# Reshaping a minibinder against a bacterial MmcQ/YjbR protein

The target, a bacterial DNA-binding protein of the MmcQ/YjbR family: MTFEQAHEYLLSQPGAIEDRPFGSEVPVYKIGGKMFAYASPNNVPPSITIKLDPLLGQMLRSTYEAVKPGYHMNKEHWNTIALDGSILEDELLSWIDEAYMLVRSKLPKRIREQLQGSSPKS

The starting binder, a helical protein of 73 residues: MMSAEQRAFIIRGLERLLESRVEDISLSQLKFAVWLLFVDTDEAEEIREELSKRGSKEEVYEFIRELLEELRQ

Predicted complex (target, then binder):
């Protein structure tokens, strides 16, 4: 999966918006005002950093060399994934889904209801 | 509010940024690194606004010192 493919999939999540704080070239992906991912397109290879359940994140870090704890972030939740071709595309897409759903699930109910017709679970 | 563990994590992150002072880091990259420490906190938007007011790396490092003083109280 290329950075451009990951970028498009991240933005395809219902209600997802892109933000670029401080004029940076680092796209940040938010749902309901909360970040669920960001990308580092200028890394070699490019990477994405996503928020995951701590047990899932630990499993991925122990299984895949391409998955490392998020730099400067809560290492239990945040995972940096190198887009080096070592991970199957379908698995990467499913982890992006997990990150999106984790952060969405913790939004206030009224905000989650505003995402009606976009809910991946209900 | 901020848990004791989250607060300790943020303090350590800020201290590392001051100690390393990566010479090639850009102003926007430094601001982003500081902001990342706070993204899971209620203060995230306030921190972003405060960082946006700084026009130099030296001003951001001074802000980091101010944050450390507040967090260590």
């Amino acid at each position: 999966m290329t950075f451009e493919q990951a970028h498009e999939y991240l933005l395809s999540q219902p209600g997802a918006i892109e933000d670029r704080p401080f004029g940076s070239e680092v796209p940040v992906y938010k749902i309901g005002g909360k970040m669920f991912a960001y990308a580092s397109p200028n890394n070699v290879p490019p990477s994405i950093t996503i928020k995951l359940d701590p047990l899932l994140g630990q499993m991925l870090r122990s299984t895949y060399e391409a998955v490392k704890p998020g730099y400067h972030m809560n290492k239990e939740h945040w995972n940096t994934i190198a887009l080096d071709g070592s991970i199957l595309e379908d698995e990467l897409l499913s982890w992006i889904d997990e990150a999106y759903m984790l952060v969405r699930s913790k939004l206030p109910k009224r905000i989650r209801e505003q995402l009606q017709g976009s809910s991946p679970k209900s | 509010m901020m848990s004791a563990e989250q607060r300790a994590f943020i303090i350590r992150g800020l201290e590392r940024l001051l100690e390393s002072r990566v010479e090639d880091i850009s102003l926007s990259q430094l601001k982003f690194a500081v902001w990342l420490l706070f993204v899971d906190t209620d203060e995230a938007e306030e921190i972003r606004e405060e960082l946006s007011k700084r026009g130099s790396k030296e001003e951001v490092y001074e802000f980091i010192r101010e944050l450390l003083e507040e967090l260590r109280q």

The site on the target combines strands and loops. P21, F22, V26, V28, M35 and Y38 offer surfaces for packing, a loop presents H72, M73 and N74, and D19, K30 and K51 supply charges. The binder lays its second helix across this site, flanked by its first and third.

All structures and binding outcomes here are computed, and none is measured in an assay.

## 1. Position 16

The first design swaps R to E at position 16, and is predicted to bind more strongly than the starting binder. In the first helix, R16 has no steady contact with the target, while E16 just brushes target H72. So light a touch explains little, but a negative side chain may suit a loop that also carries target K75. E16 is carried forward.

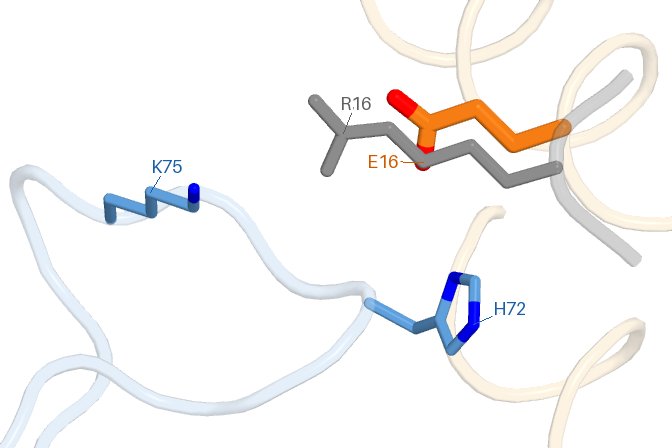
The R to E swap at position 16 near target H72 and K75, with the old side chain gray, the new one orange and target residues blue. Each close-up shows one of several predicted models, with close polar atoms joined by dashes; the description keeps to bonds found in a majority of the models.

## 2. Positions 37 and 40

Swapping L to Y at position 37 and D to V at position 40 is predicted to hurt binding badly. Binder L37 packs against target H72, and D40, just past the second helix, makes a salt bridge to target K51 and a hydrogen bond to target W78. The new design has no reliable placement on the target. Valine can make neither polar bond and tyrosine may be too bulky, so either could be responsible. Both are dropped.

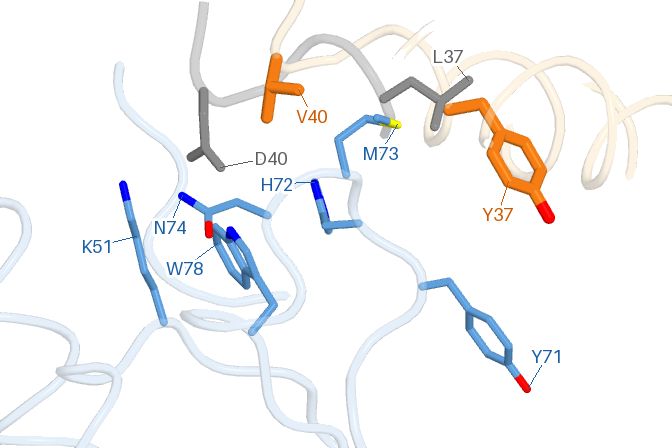
The swaps at positions 37 and 40, with target K51, H72 and W78.

## 3. Position 48

After R to Y at position 48, predicted binding is worse than that of the best design so far. From the third helix, R48 rests on target P21 and F22 and pairs with target D19, despite the like charge of target K30 nearby. Y48 keeps the packing but loses the salt bridge, the likely cost. Elsewhere, binder S28 gains target S24 and binder F32 loses target F22. R48 stays.

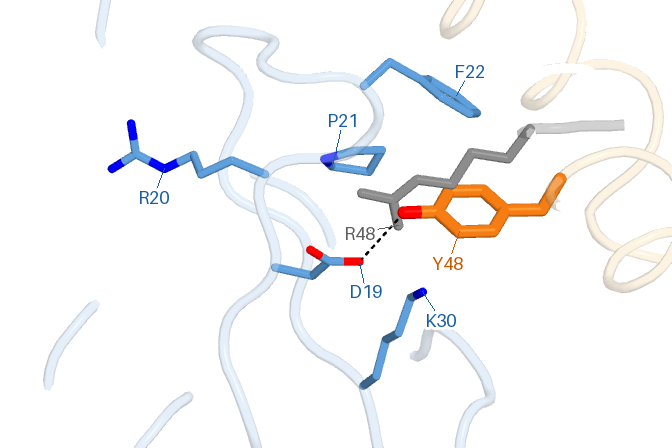
R to Y at position 48, with target D19, P21, F22 and K30.

## 4. Position 39

Built from the best design so far, the variant with V to F at position 39 is the weaker binder in the prediction. V39, at the end of the second helix, packs on target M35, and F39 also reaches target M73 and W78. However, binder F32 and W35 lose target F22 and P21 respectively, and binder F9 shifts from target N74 to H72. The large ring may disturb how the whole helix sits. V39 stays.

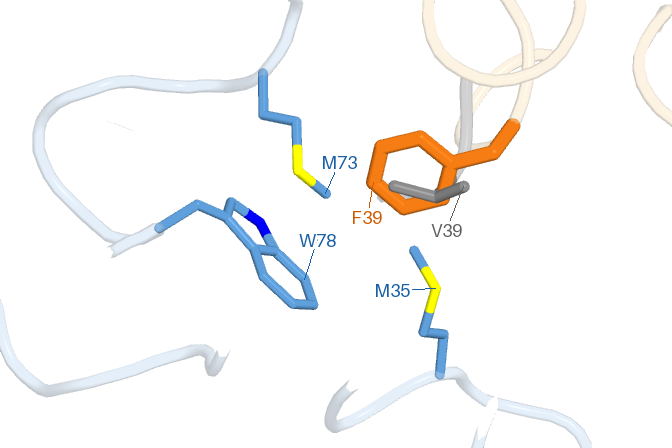
V to F at position 39, with target M35, M73 and W78.

## 5. Positions 36, 40 and 41

Together, L to R at position 36, D to R at position 40 and T to A at position 41 are expected to hurt binding severely. Binder L36 nestles against target Y38 and M73, D40 pairs with target K51, and T41 grazes target K34. Afterwards, no convincing complex emerges. Putting charge into a hydrophobic contact and facing a lysine with arginine are both plausible causes. None of the swaps is kept.

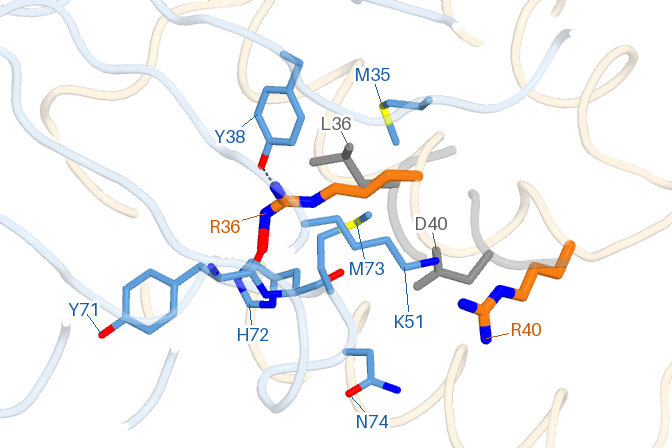
The arginine swaps at positions 36 and 40, with target Y38, K51 and M73.

## 6. Positions 9 and 62

With F to W at position 9 and E to A at position 62, computed binding is on par with the best design so far. In the first helix, W9 covers target M73 and N74 just as F9 does, so the larger ring seems to add nothing. Position 62, in the fourth helix, has no steady target contact either way. Neither swap is retained.

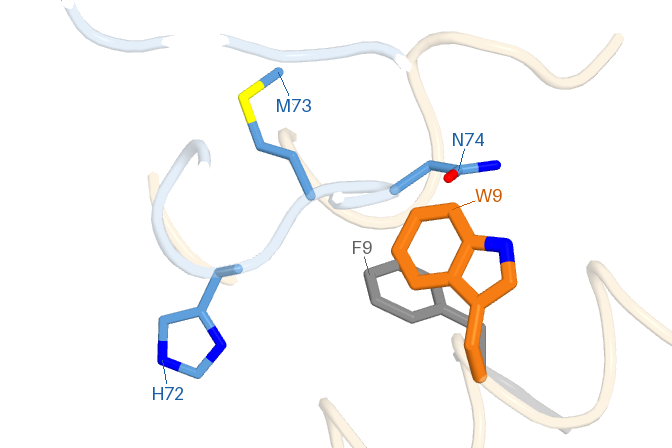
F to W at position 9, with target H72, M73 and N74.

## 7. Positions 28, 32, 40 and 41

This design swaps S to L at position 28, F to W at position 32, D to V at position 40 and T to D at position 41. It is predicted to be a far weaker binder. Binder F32 sits among target P21, F22, V26, V28 and Y38, while S28 and T41 only skim the target. The variant has no dependable binding position. Larger side chains may crowd the F32 patch, and the bonds of D40 are again forfeited, but the effects cannot be separated. All are discarded.

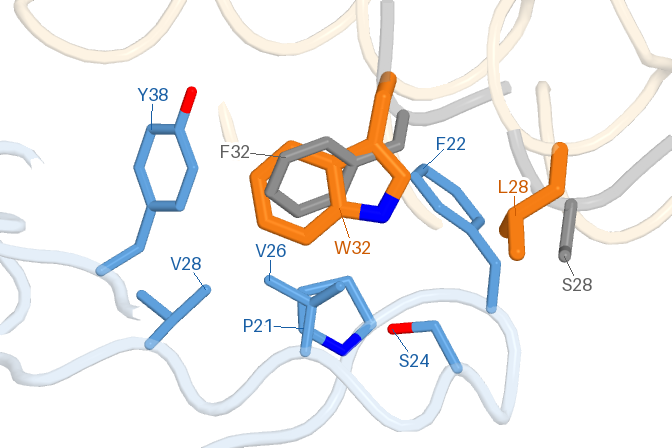
The swaps at positions 28 and 32, with target P21, F22, S24, V26, V28 and Y38.

## 8. Positions 9 and 48

Changing F to V at position 9 and R to W at position 48 hurts predicted binding. V9 loses target M73 and only grazes N74. W48, like tyrosine before it, packs on target P21 and F22 without the salt bridge to D19, which makes it a reasonable suspect. Binder S28 and V39 gain contacts, while F32 and W35 lose some. The pair is set aside.

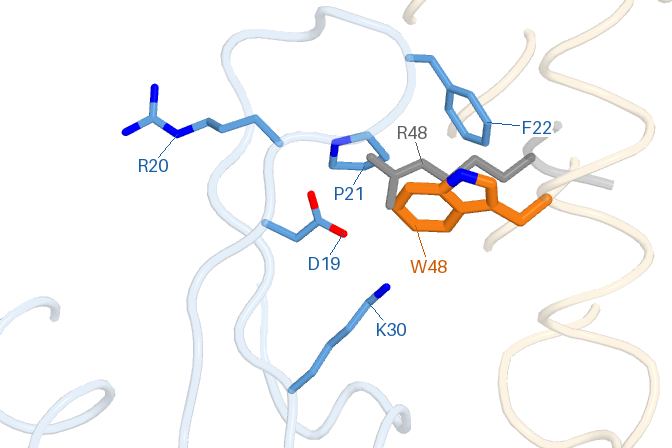
R to W at position 48, with target D19, P21, F22 and K30.

## 9. Positions 9, 33 and 37

After F to V at position 9, A to N at position 33 and L to I at position 37, modelled binding is better than that of the best design so far. V9 touches target M73 and N74 more lightly than F9, N33 gives up a faint contact with target H72, and I37 packs on H72 as leucine does. Binder F32 also loses target F22. These contacts do not explain the gain, though an aromatic ring at position 9 is evidently dispensable. All three swaps go forward.

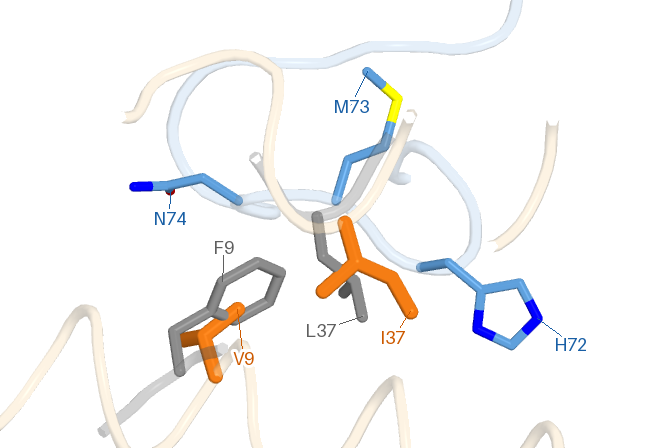
The swaps at positions 9 and 37, with target H72, M73 and N74.

## 10. Position 51

The design with L to F at position 51 is expected to be the weaker binder. Both side chains pack on target F22 from the third helix. Binder W35 even gains target K30, and binder L36 gains target M35. The contacts leave the loss unexplained, although a rigid ring may fit less comfortably than leucine. L51 stays.

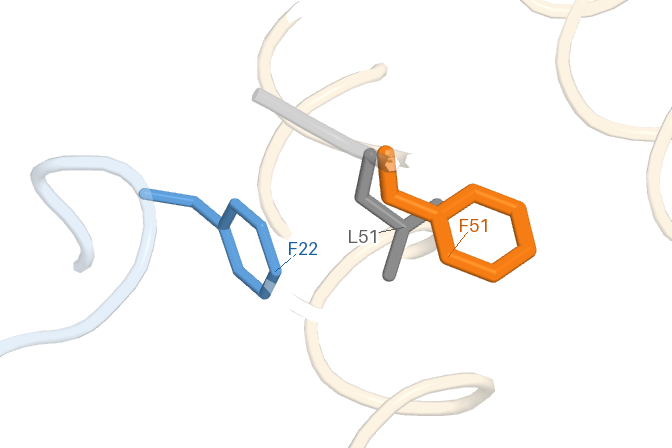
L to F at position 51, with target F22.

## 11. Positions 24 and 64

Swapping D to P at position 24 and I to A at position 64 is predicted to help binding. Neither position has a steady target contact before or after, so the effect is presumably indirect. Proline might stiffen the loop leading into the second helix, or alanine might alter the packing of the fourth. Both are carried forward.

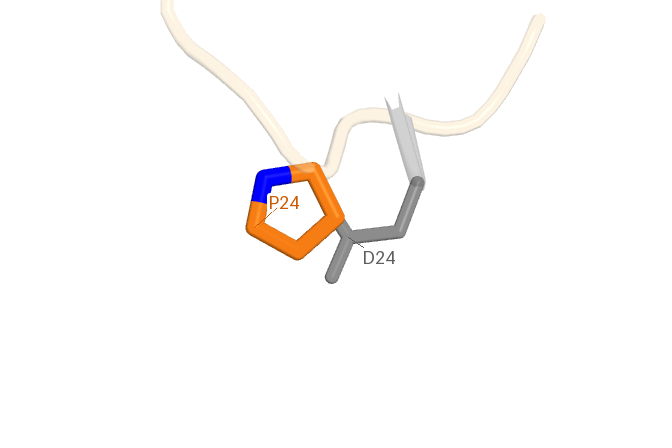
D to P at position 24, with no target residue close enough to be drawn.

## 12. Positions 17, 20, 28 and 37

The swaps here are L to V at position 17, S to E at position 20, S to A at position 28 and I to A at position 37. Predicted binding is better than that of the best design so far.

Binder V17 still packs on target H72, while E20 gives up serine's hydrogen bond to target Y71. A28 keeps target F22 and adds S24, and A37 trades side-chain packing for a backbone-to-backbone hydrogen bond with H72. Binder F32 regains F22, and L36 reaches H72. Smaller side chains may let the helices settle closer, though no single swap can take the credit. All four are kept.

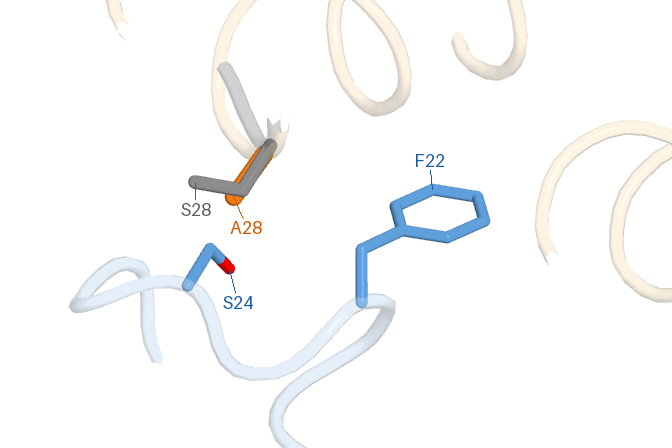
S to A at position 28, with target F22 and S24.

## 13. Positions 16, 36 and 48

With E to S at position 16, L to M at position 36 and R to K at position 48, the design is computed to be a far weaker binder.

By now, binder E16 packs on target H72, hydrogen-bonds to its side chain and backbone, and forms a salt bridge with target K75. S16 keeps only the side-chain hydrogen bond. M36 holds target Y38 and M73 but exchanges H72 for M35, and binder W35 loses target V28. K48 preserves arginine's contacts, including target D19. The loosened hold on the H72 loop is a likely contributor, but is not tested alone. The swaps are dropped.

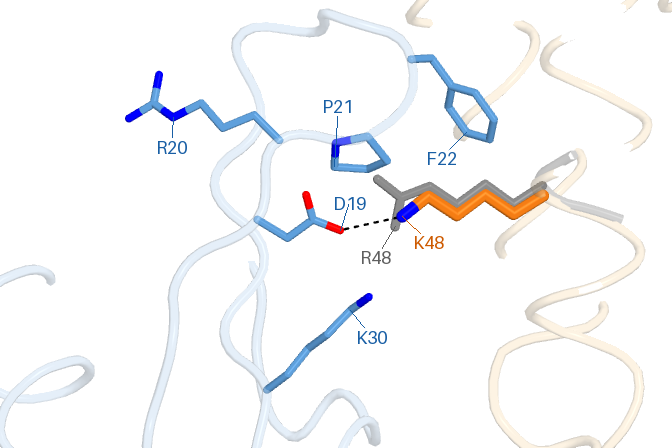
R to K at position 48, with target D19, P21, F22 and K30.

## 14. Position 3

S to T at position 3 is neutral for predicted binding. Near the binder's N-terminus, neither residue contacts the target steadily, so the extra methyl group probably has nothing to engage. S3 stays.

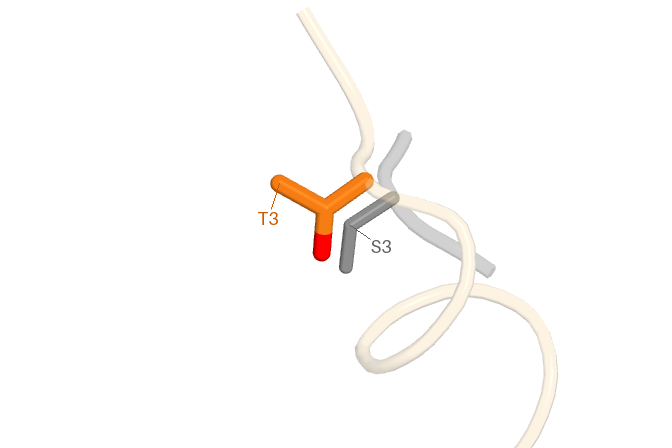
S to T at position 3, with no target residue near enough to show.

## 15. Positions 1 and 6

After M to G at position 1 and Q to E at position 6, expected binding matches that of the best design so far. These positions, at the chain's tip and early in the first helix, lack steady target contacts in both designs. Neither swap is adopted.

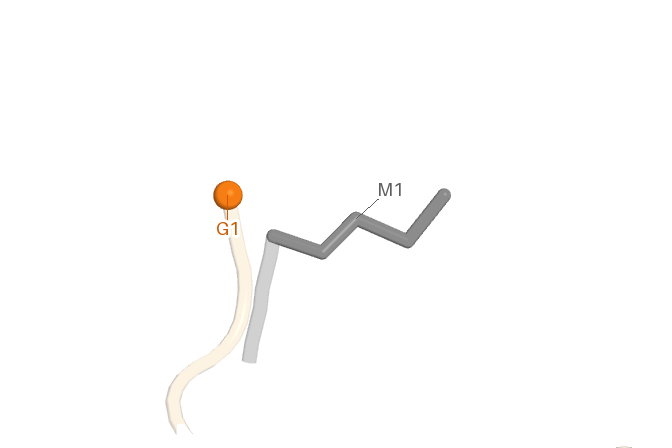
M to G at position 1, with no target residue close enough to appear.

## 16. Position 29

The design with Q to E at position 29 is predicted to be neither stronger nor weaker. In the second helix, Q29 just brushes target V26, and E29 lets go of it. That contact appears to matter little. Q29 stays.

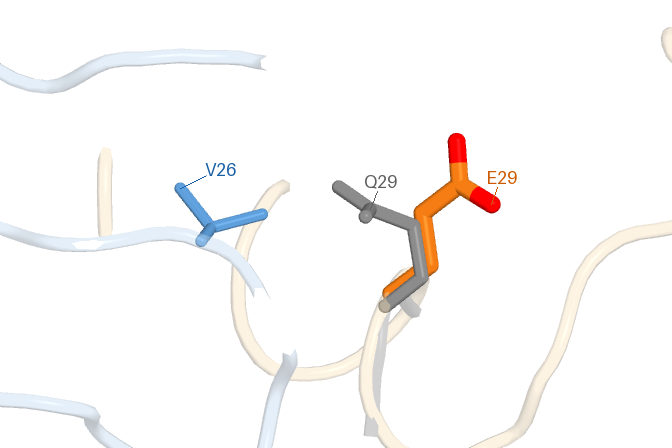
Q to E at position 29, with target V26.

## 17. Positions 31, 39 and 49

Swapping K to P at position 31, V to T at position 39 and E to A at position 49 is predicted to hurt binding greatly. Binder K31 lies against target F22 and V39 against target M35 and W78, while E49 has no steady contact. The variant cannot be placed with confidence. Proline could break the second helix, and threonine brings a hydroxyl into a hydrophobic contact, but neither is isolated. None is kept.

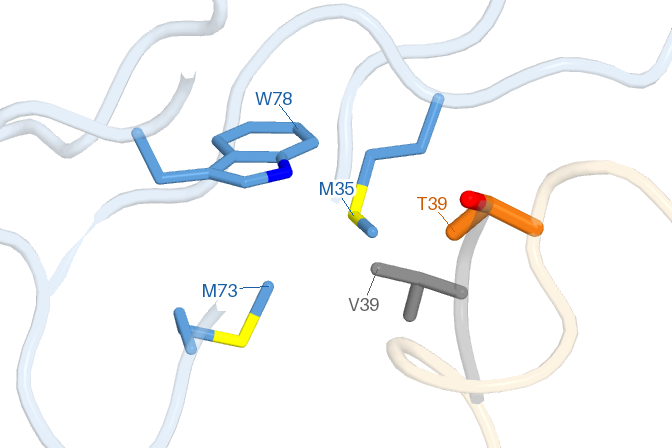
V to T at position 39, with target M35, M73 and W78.

## The best design and what the target wants

Design 12 is the best overall, predicted to bind far better than the start through a confidently modelled interface. It carries V9, E16, V17, E20, P24, A28, N33, A37 and A64.

Its sequence: MMSAEQRAVIIRGLEEVLEERVEPISLAQLKFNVWLAFVDTDEAEEIREELSKRGSKEEVYEFARELLEELRQ

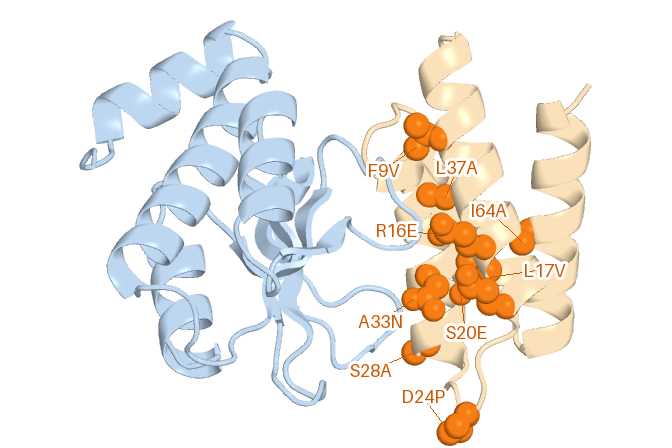
The final complex, with the target pale blue, the binder pale orange and side chains that differ from the start as orange spheres.

The predictions favor a hydrophobic face on the binder's second helix. Aromatic F32 and W35 cover the patch around target P21, F22 and V28, L36 meets target Y38, H72 and M73, and compact V39 fits against target M35 and W78. Binder K31 and L51 add packing on target F22.

Around this core, they favor matched charges: binder E16 with target K75, D40 with target K51, E45 with target K30, and R48 with target D19. Small side chains at binder positions 9, 17, 28 and 37 suit the edges, although they appear only in combined swaps.

Avoid aromatic rings at binder positions 39, 48 and 51, each of which weakens predicted binding on its own. Be wary of proline within the second helix and of replacing D40, since designs that do either fare far worse, though always alongside other swaps. Against this target, more contacts do not by themselves mean better predicted binding.